# Fitting a helical minibinder to a Sphingomonadaceae nuclease

The surface this binder covers on its target, a nuclease from Sphingomonadaceae, is made mostly of helices and loops, where arginines stand among alanines, a proline and an aspartate. Nearby is a patch of strands and loops. The 80-residue minibinder lays two helices over the first area and its N-terminal tail over the second.

Target sequence: MSLIIIAAAALAGCTVTDGDTIRCNGERIRLLGVDAPDDPGNSRCRPVPKPGAICDRQRAAASMASLQRIMAGPLSIERVGTDPYGRTLAMVYAQGRSLSCQQIEGGQAAYIARWDQDTRVARECPRAAASARR

Starting binder: QEKEPDIAKDSPEYREYQRLKRKKNRAADNYLDELVELANAPDRSPNSPAARRARRARRRYARIRAKMKAVAERYERKQQ

The two are predicted to dock like this:
């Protein structure tokens, strides 16, 4: 059996920053292809909400709590690139499922097709991506 | 989301890159639609019409991404 050579690496020392961002041993990691609601105090929401941002304290808290729950246990990462802020763009997996797909399946983030490099998220969970497409 | 190449906005490469980016975004949406169609199809075998459509959509998306990369690389070479 020829496995696709798995580039995913083990990931440890992670804490949740918000519903689509974690920090692991100092590395800031932005989940690929999804956009979680932002707390109104976030720079995406102040001084004026950026286009497309959902600035909602309760939704942001729920999305963050969801990520904390699904992130429990062993994590692996496939690093894809870097965003303009120096964060790692990545697919992060827990229990064989990406955190991106889990967040959109749980209603805790929107799917942004233009951000989904090589459609990695959509290929994993096409129905959820279509339903969560913003 | 992705950090984009630093191409001067008054360059022909910038206009070409932006045009390709719009095409890439449409191709990504179309590919997702085809993946949903495949997931719902009664025949999902590799040679089924739905499977072939999904593969074509992926190839089109990939071609546009490759063209974008080539434009960015051409611009970078001119700056050196």
């Amino acid at each position: 059996m020829s496995l696709i050579i798995i580039a995913a690496a083990a990931l440890a020392g992670c804490t949740v920053t918000d519903g689509d961002t974690i920090r692991c041993n100092g590395e800031r990691i932005r989940l690929l292809g999804v956009d979680a609601p932002d707390d109104p105090g976030n720079s995406r929401c102040r001084p004026v909400p950026k286009p497309g941002a959902i600035c909602d304290r309760q939704r942001a808290a729920a999305s963050m709590a969801s990520l904390q729950r699904i992130m429990a246990g062993p994590l692996s990462i496939e690093r894809v690139g870097t965003d303009p802020y120096g964060r790692t763009l990545a697919m992060v997996y827990a229990q064989g499922r990406s955190l991106s797909c889990q967040q959109i399946e749980g209603g805790q983030a929107a799917y942004i097709a233009r951000w989904d490099q090589d459609t990695r998220v959509a290929r994993e969970c096409p129905r959820a991506a279509a339903s969560a497409r913003r | 989301q992705e950090k984009e190449p630093d191409i001067a906005k008054d360059s022909p490469e910038y206009r070409e890159y932006q045009r390709l980016k719009r095409k890439k975004n449409r191709a990504a949406d179309n590919y997702l639609d085809e993946l949903v169609e495949l997931a719902n199809a009664p025949d999902r075998s590799p040679n089924s019409p739905a499977a072939r459509r999904a593969r074509r959509a992926r190839r089109r998306y990939a071609r546009i991404r490759a063209k974008m990369k080539a434009v960015a690389e051409r611009y970078e070479r001119k700056q050196q």

All structures and binding effects described here are computed predictions, and none is measured. Each step makes one swap in the running best, which is replaced only when a variant comes out ahead.

## Where the binder's helices meet the target's arginines

Step 1 swaps the binder's Val36 to Leu. The valine sits in the first helix and rests against the target's Pro126. The swap is predicted to stabilize the complex, so Leu36 is carried forward. The leucine leaves Pro126 and lies against the target's Arg127 and Ala130. Its extra reach probably suits that stretch in this design, since the stem of an arginine offers a useful nonpolar surface.

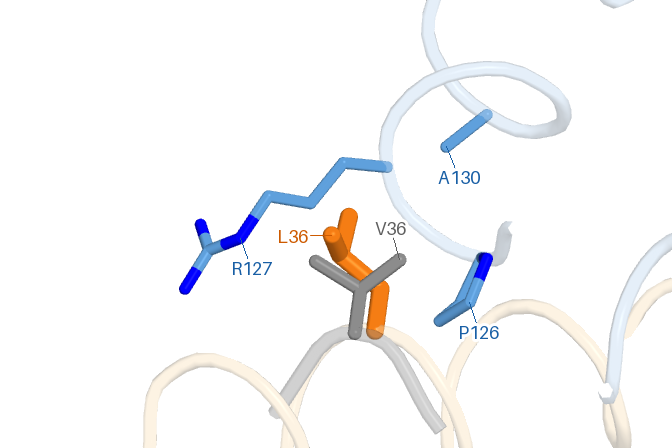
Val36 to Leu, with the old side chain in gray, the new one in orange, and the target's Pro126, Arg127 and Ala130 in blue. In every panel, a dashed line is a polar contact in that particular model; some don't hold up in repeat predictions, and the text doesn't count them.

Step 2 changes Asp29 to Glu, at a first-helix position that forms a salt bridge with the target's Arg133. What follows for predicted binding is an enhancement, and Glu29 joins the running best. The glutamate keeps the bridge and also touches the target's Ala113, so the added methylene seems to buy contact without sacrificing the charge pair.

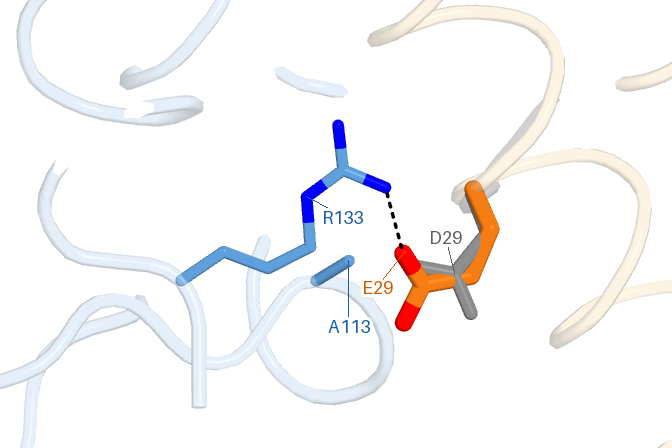
Asp29 to Glu, shown with the target's Ala113 and Arg133.

Step 3 is Arg58 to Tyr in the second helix. The arginine leans on the target's Arg123, putting like charges close together. Judged against the running best, the computed effect on binding is a large reduction. The variant cannot be placed reliably on the target, so its contacts are unknown. In the starting design Arg58 also pairs with the target's Asp118, which suggests that its charge is useful here.

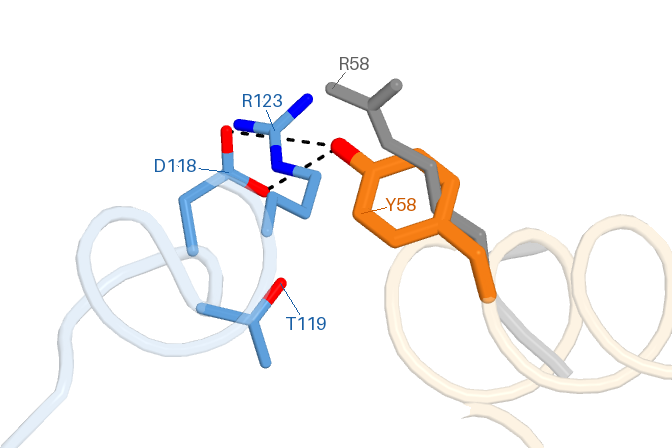
Arg58 to Tyr near the target's Asp118, Thr119 and Arg123.

Step 4 tries Ala39 to Ser in the first helix. The alanine touches the target's Arg127 and hydrogen bonds to it through its own backbone. The Ser39 form is predicted to grip far less tightly. No dependable bound arrangement emerges. Serine could make the same backbone bond, so the cost may come from a poorly accommodated hydroxyl or a weaker preference for helix.

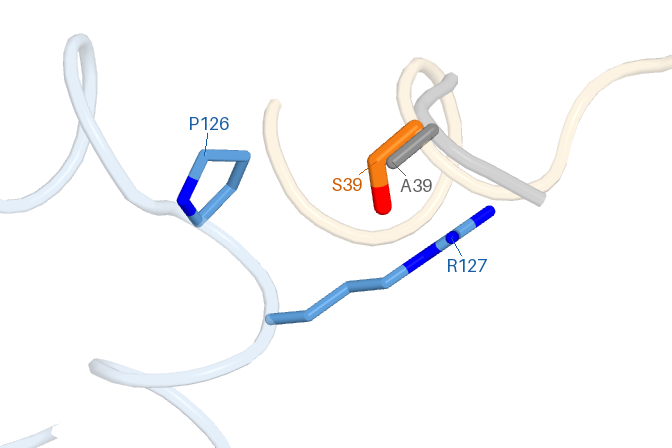
Ala39 to Ser beside the target's Pro126 and Arg127.

## The connecting loop and the second helix

Step 5 swaps Asn47 to Ser in the loop between the binder's helices, where the asparagine has no lasting contact with the target. The modelled complex is left about as stable as before, and Asn47 stays. Serine finds no steady partner either, which probably explains why the exchange matters so little.

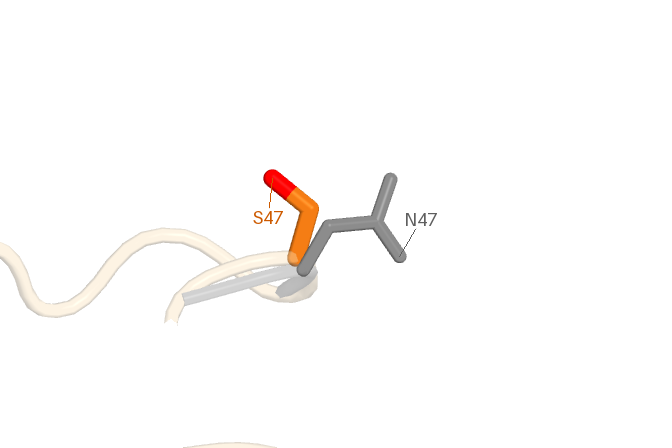
Asn47 to Ser, with no target residue near enough to draw.

Step 6 changes Tyr61 to Arg in the second helix. The tyrosine lies against the target's Asp118 and hydrogen bonds to its backbone. The predicted consequence is a severe impairment of binding. The variant has no well-defined position on the target. Arginine could in principle pair with aspartate, but a flexible chain may be a poor substitute for a ring that supplies both packing and a fixed hydroxyl.

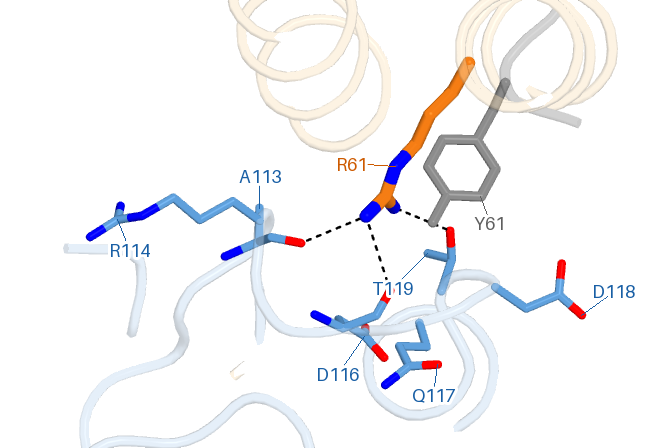
Tyr61 to Arg among target residues including Ala113, Asp116, Asp118 and Thr119.

## The N-terminal tail and the region around target Arg114

Step 7 is Lys3 to Val in the binder's tail. The lysine makes a backbone-to-backbone hydrogen bond with the target's Thr82 and rests on Asp83 and Pro84. The expected effect on binding is a steep reduction. Valine only grazes the target's Thr82, Leu89 and Gln117. Among other shifts, the binder's Gln1 picks up target Arg30 but loses its bond to Gly33. Branching so near the backbone may pull the tail out of alignment.

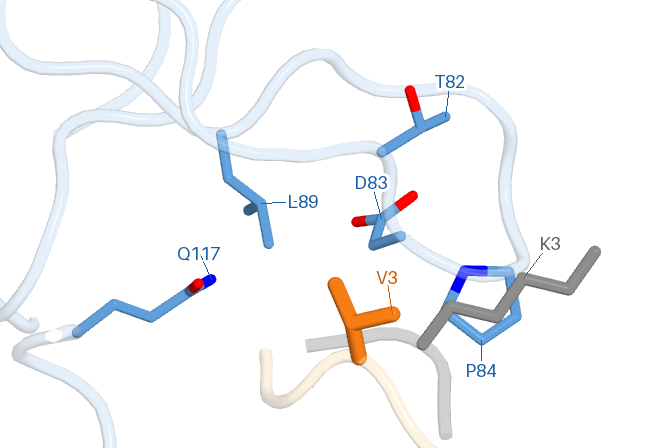
Lys3 to Val with the target's Thr82, Asp83, Pro84, Leu89 and Gln117.

Step 8 tries Asn25 to Tyr, where the first helix touches the target's Arg114. This form is computed to hold the target much more weakly. There is no trustworthy complex to inspect, though the ring may simply need more room than the asparagine occupies.

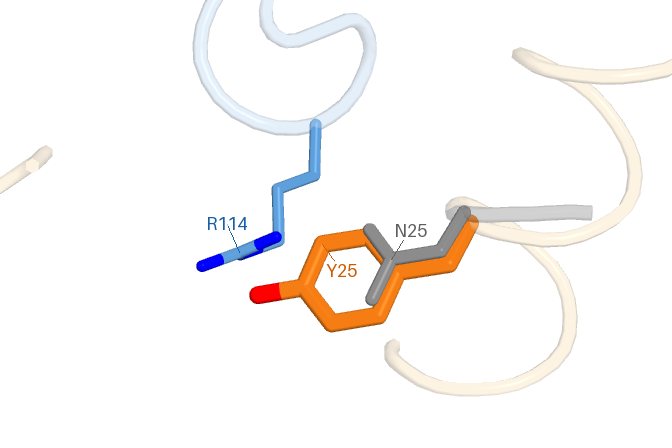
Asn25 to Tyr next to the target's Arg114.

Step 9 swaps Gln1 to Leu. At the tip of the tail, the glutamine hydrogen bonds to the backbone of the target's Leu31 and Gly33 while nestling against Leu89 and Trp115. In the prediction, the swap strongly destabilizes the complex. Leucine keeps Leu89 and Trp115 and adds target Arg30, but the hydrogen bonds disappear. Nonpolar contact apparently cannot replace them.

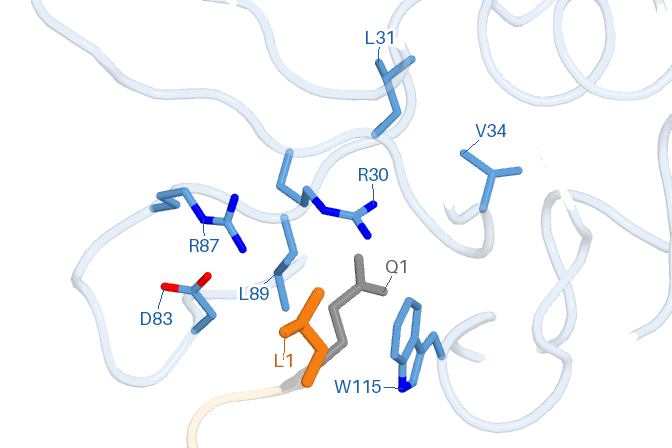
Gln1 to Leu among target residues including Arg30, Leu31, Leu89 and Trp115.

## The middle of the first helix

Step 10 changes Leu32 to Phe. The leucine sits among the target's Tyr111, Ala129, Ala130 and Arg133. What follows for modelled binding is an impairment. The ring keeps those neighbors and adds Ala122, and the binder gains some contact elsewhere. However, its Ala28 and Glu29 leave target Ala113, and Lys24 loses its bond to target Arg114. The larger side chain probably nudges the helix off that patch.

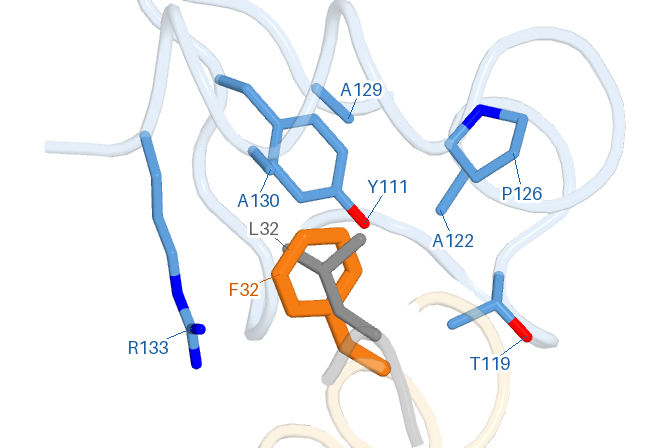
Leu32 to Phe with target residues including Tyr111, Ala122, Ala129, Ala130 and Arg133.

Step 11 is Leu36 to Tyr, replacing the leucine that lies on the target's Arg127 and Ala130. Against the running best, predicted binding drops sharply. The binder's placement becomes uncertain, and a plausible reading is that a long, rigid ring is too bulky for a site that accepts valine and leucine.

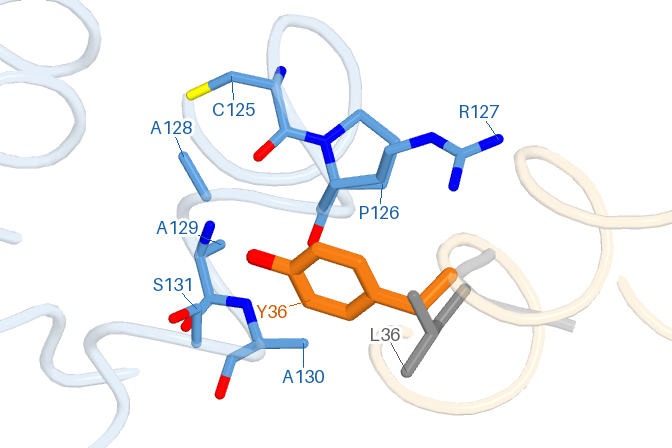
Leu36 to Tyr, overlaid on the earlier design's pose, along the target's Cys125 to Ser131.

Step 12 tries Asp33 to Glu, at another binder position that forms a salt bridge with target Arg133. The Glu33 form is expected to grip far less tightly. The glutamate holds no steady contact, the binder's Ala28 and Glu29 lose target Ala113, and Leu32 loses Ala129. With the charge unchanged, the likely issue is length: this bridge seems to need the shorter acid.

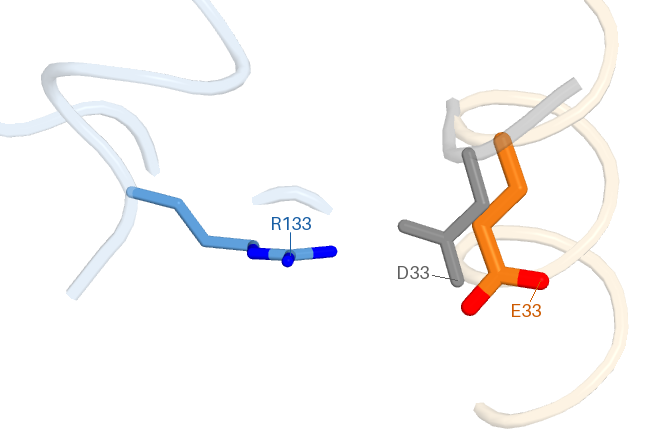
Asp33 to Glu, shown with the target's Arg133.

Step 13 swaps Asn30 to Thr, at a first-helix position with no persistent target partner. The computed outcome is a greatly destabilized complex. Threonine has no such partner either, yet the binder's Glu29 slips from target Ala113 and Leu32 from Ala130. Direct contacts do not explain this, although a β-branched residue may disturb the helix.

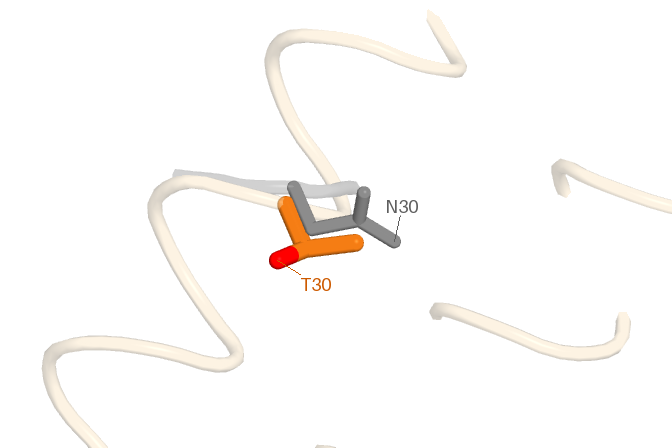
Asn30 to Thr, with no target residue within drawing distance.

## Polar contacts of the tail and first helix

Step 14 changes Gln1 to Met, again replacing the amide that bonds to the target's backbone at Leu31 and Gly33. A large impairment of binding is predicted. No convincing docked structure results. Methionine is similar in length but, like leucine, cannot reproduce the amide's hydrogen bonds, which could account for both results.

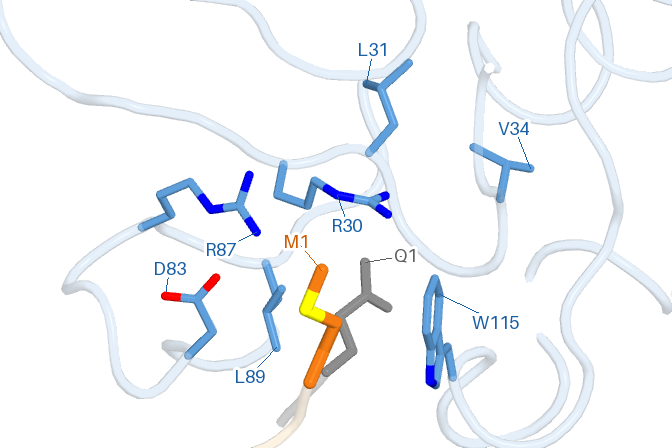
Gln1 to Met among target residues including Leu31, Val34, Leu89 and Trp115.

Step 15 is Asp33 to Trp, at the aspartate paired with target Arg133. The modelled effect on binding is a major reduction. The bound geometry is unresolved, but a bulky neutral ring cannot form the salt bridge. Together with the glutamate result, this suggests that both charge and reach matter.

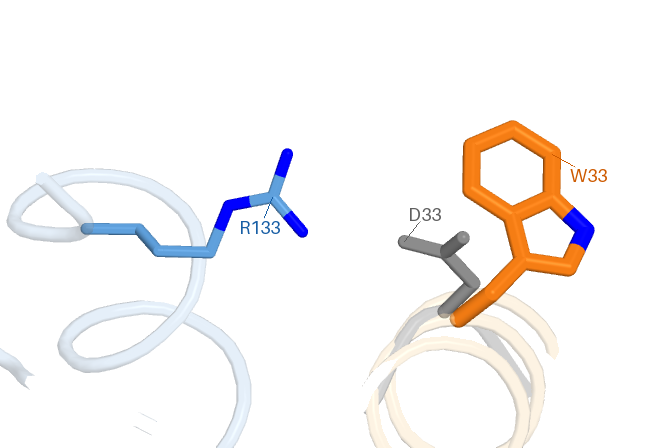
Asp33 to Trp beside the target's Arg133.

## Along the contact face of the first helix

Step 16 tries Ala28 to Gly, where the binder's alanine meets the target's Ala113. The Gly28 form is predicted to hold on much less firmly. It adopts no clear position on the target. Glycine removes the methyl group and tends to loosen helices, and either effect could be responsible.

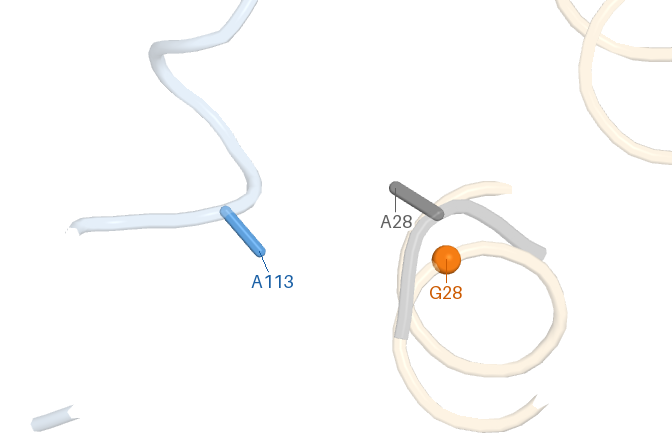
Ala28 to Gly next to the target's Ala113.

Step 17 swaps Tyr31 to Ser. The binder's tyrosine presses against the target's Thr119 and Arg123. The swap is predicted to stabilize the complex greatly, and Ser31 enters the running best. Serine only brushes Thr119, so added contact does not explain the gain. Perhaps the ring crowds the interface, and removing it lets the helix settle more comfortably.

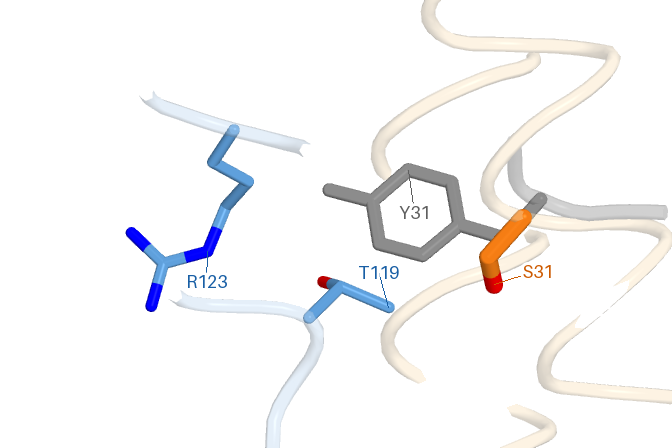
Tyr31 to Ser with the target's Thr119 and Arg123.

Step 18 changes Leu36 to Val, putting the starting residue back where leucine touches target Arg127 and Ala130. There is essentially no net effect on computed binding, so Leu36 stays. Valine returns to the target's Pro126, which the binder's Leu32 now touches too. Leucine's earlier advantage therefore seems to depend on context, since it is not evident with Glu29 and Ser31 present.

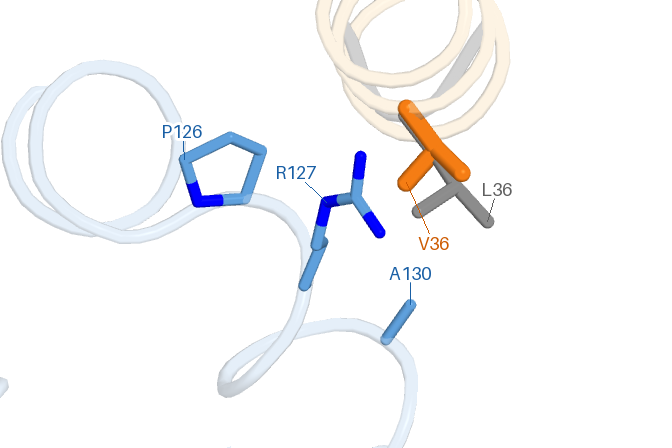
Leu36 to Val near the target's Pro126, Arg127 and Ala130.

Step 19 is Lys24 to Arg, replacing a lysine that hydrogen bonds to the backbone of target Arg114. The predicted effect on binding is roughly neutral, and Lys24 is retained. Arginine rests against Arg114 without that bond. Elsewhere the binder's Ser31 and Leu35 engage target Thr119, and Tyr61 moves its hydrogen bond from the backbone of Asp118 to that of Ala113. Meanwhile Lys3 loses target Asp83 and Glu29 loses Ala113, so gains and losses appear to cancel.

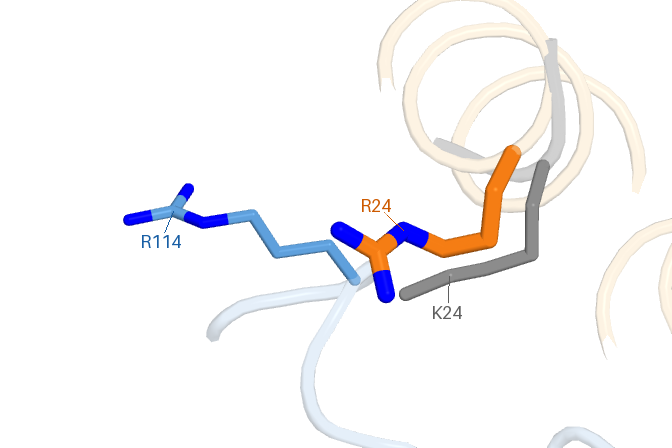
Lys24 to Arg beside the target's Arg114.

## The interface as a whole

The best design in the series carries Val36 to Leu, Asp29 to Glu and Tyr31 to Ser, and is predicted to bind far better than the start, with a confidently modelled interface.

Final binder: QEKEPDIAKDSPEYREYQRLKRKKNRAAENSLDELLELANAPDRSPNSPAARRARRARRRYARIRAKMKAVAERYERKQQ

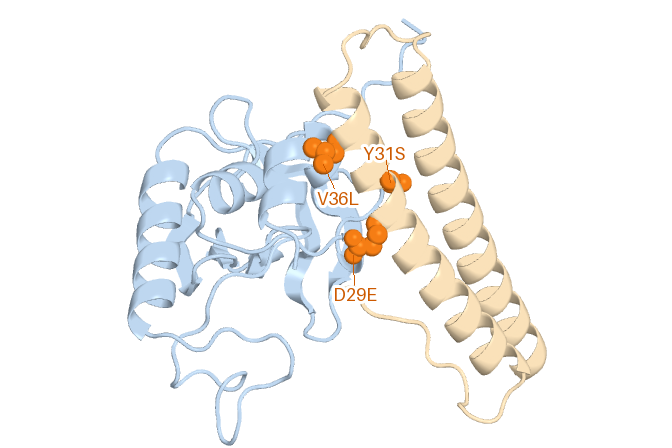
The final complex, with the target in pale blue, the binder in pale orange, and side chains that differ from the start as orange spheres.

Along the binder's first helix, the predictions favor small or aliphatic side chains against the target: alanine at 28 and 39, leucine at 32, and leucine or valine at 36. Position 31 does much better with serine than with tyrosine. The target's Arg133 is best met by acids of particular lengths, glutamate at 29 and aspartate at 33. The binder's Leu35 and Asn40 also make contact, but are not varied here.

In the tail, the predictions favor the amide of Gln1 for bonding to the target's backbone, and Lys3 lying along Thr82 to Pro84. On the second helix they favor Arg58 and Tyr61 facing the target's Asp118. Binder position 24 accepts lysine or arginine, and 47 accepts asparagine or serine.

They argue against aromatic rings at binder positions 25, 32, 33, 36 and 58, and against nonpolar replacements for Gln1. Even small swaps that may strain the backbone, such as valine at 3, glycine at 28, threonine at 30 and serine at 39, are predicted to cost a great deal of binding.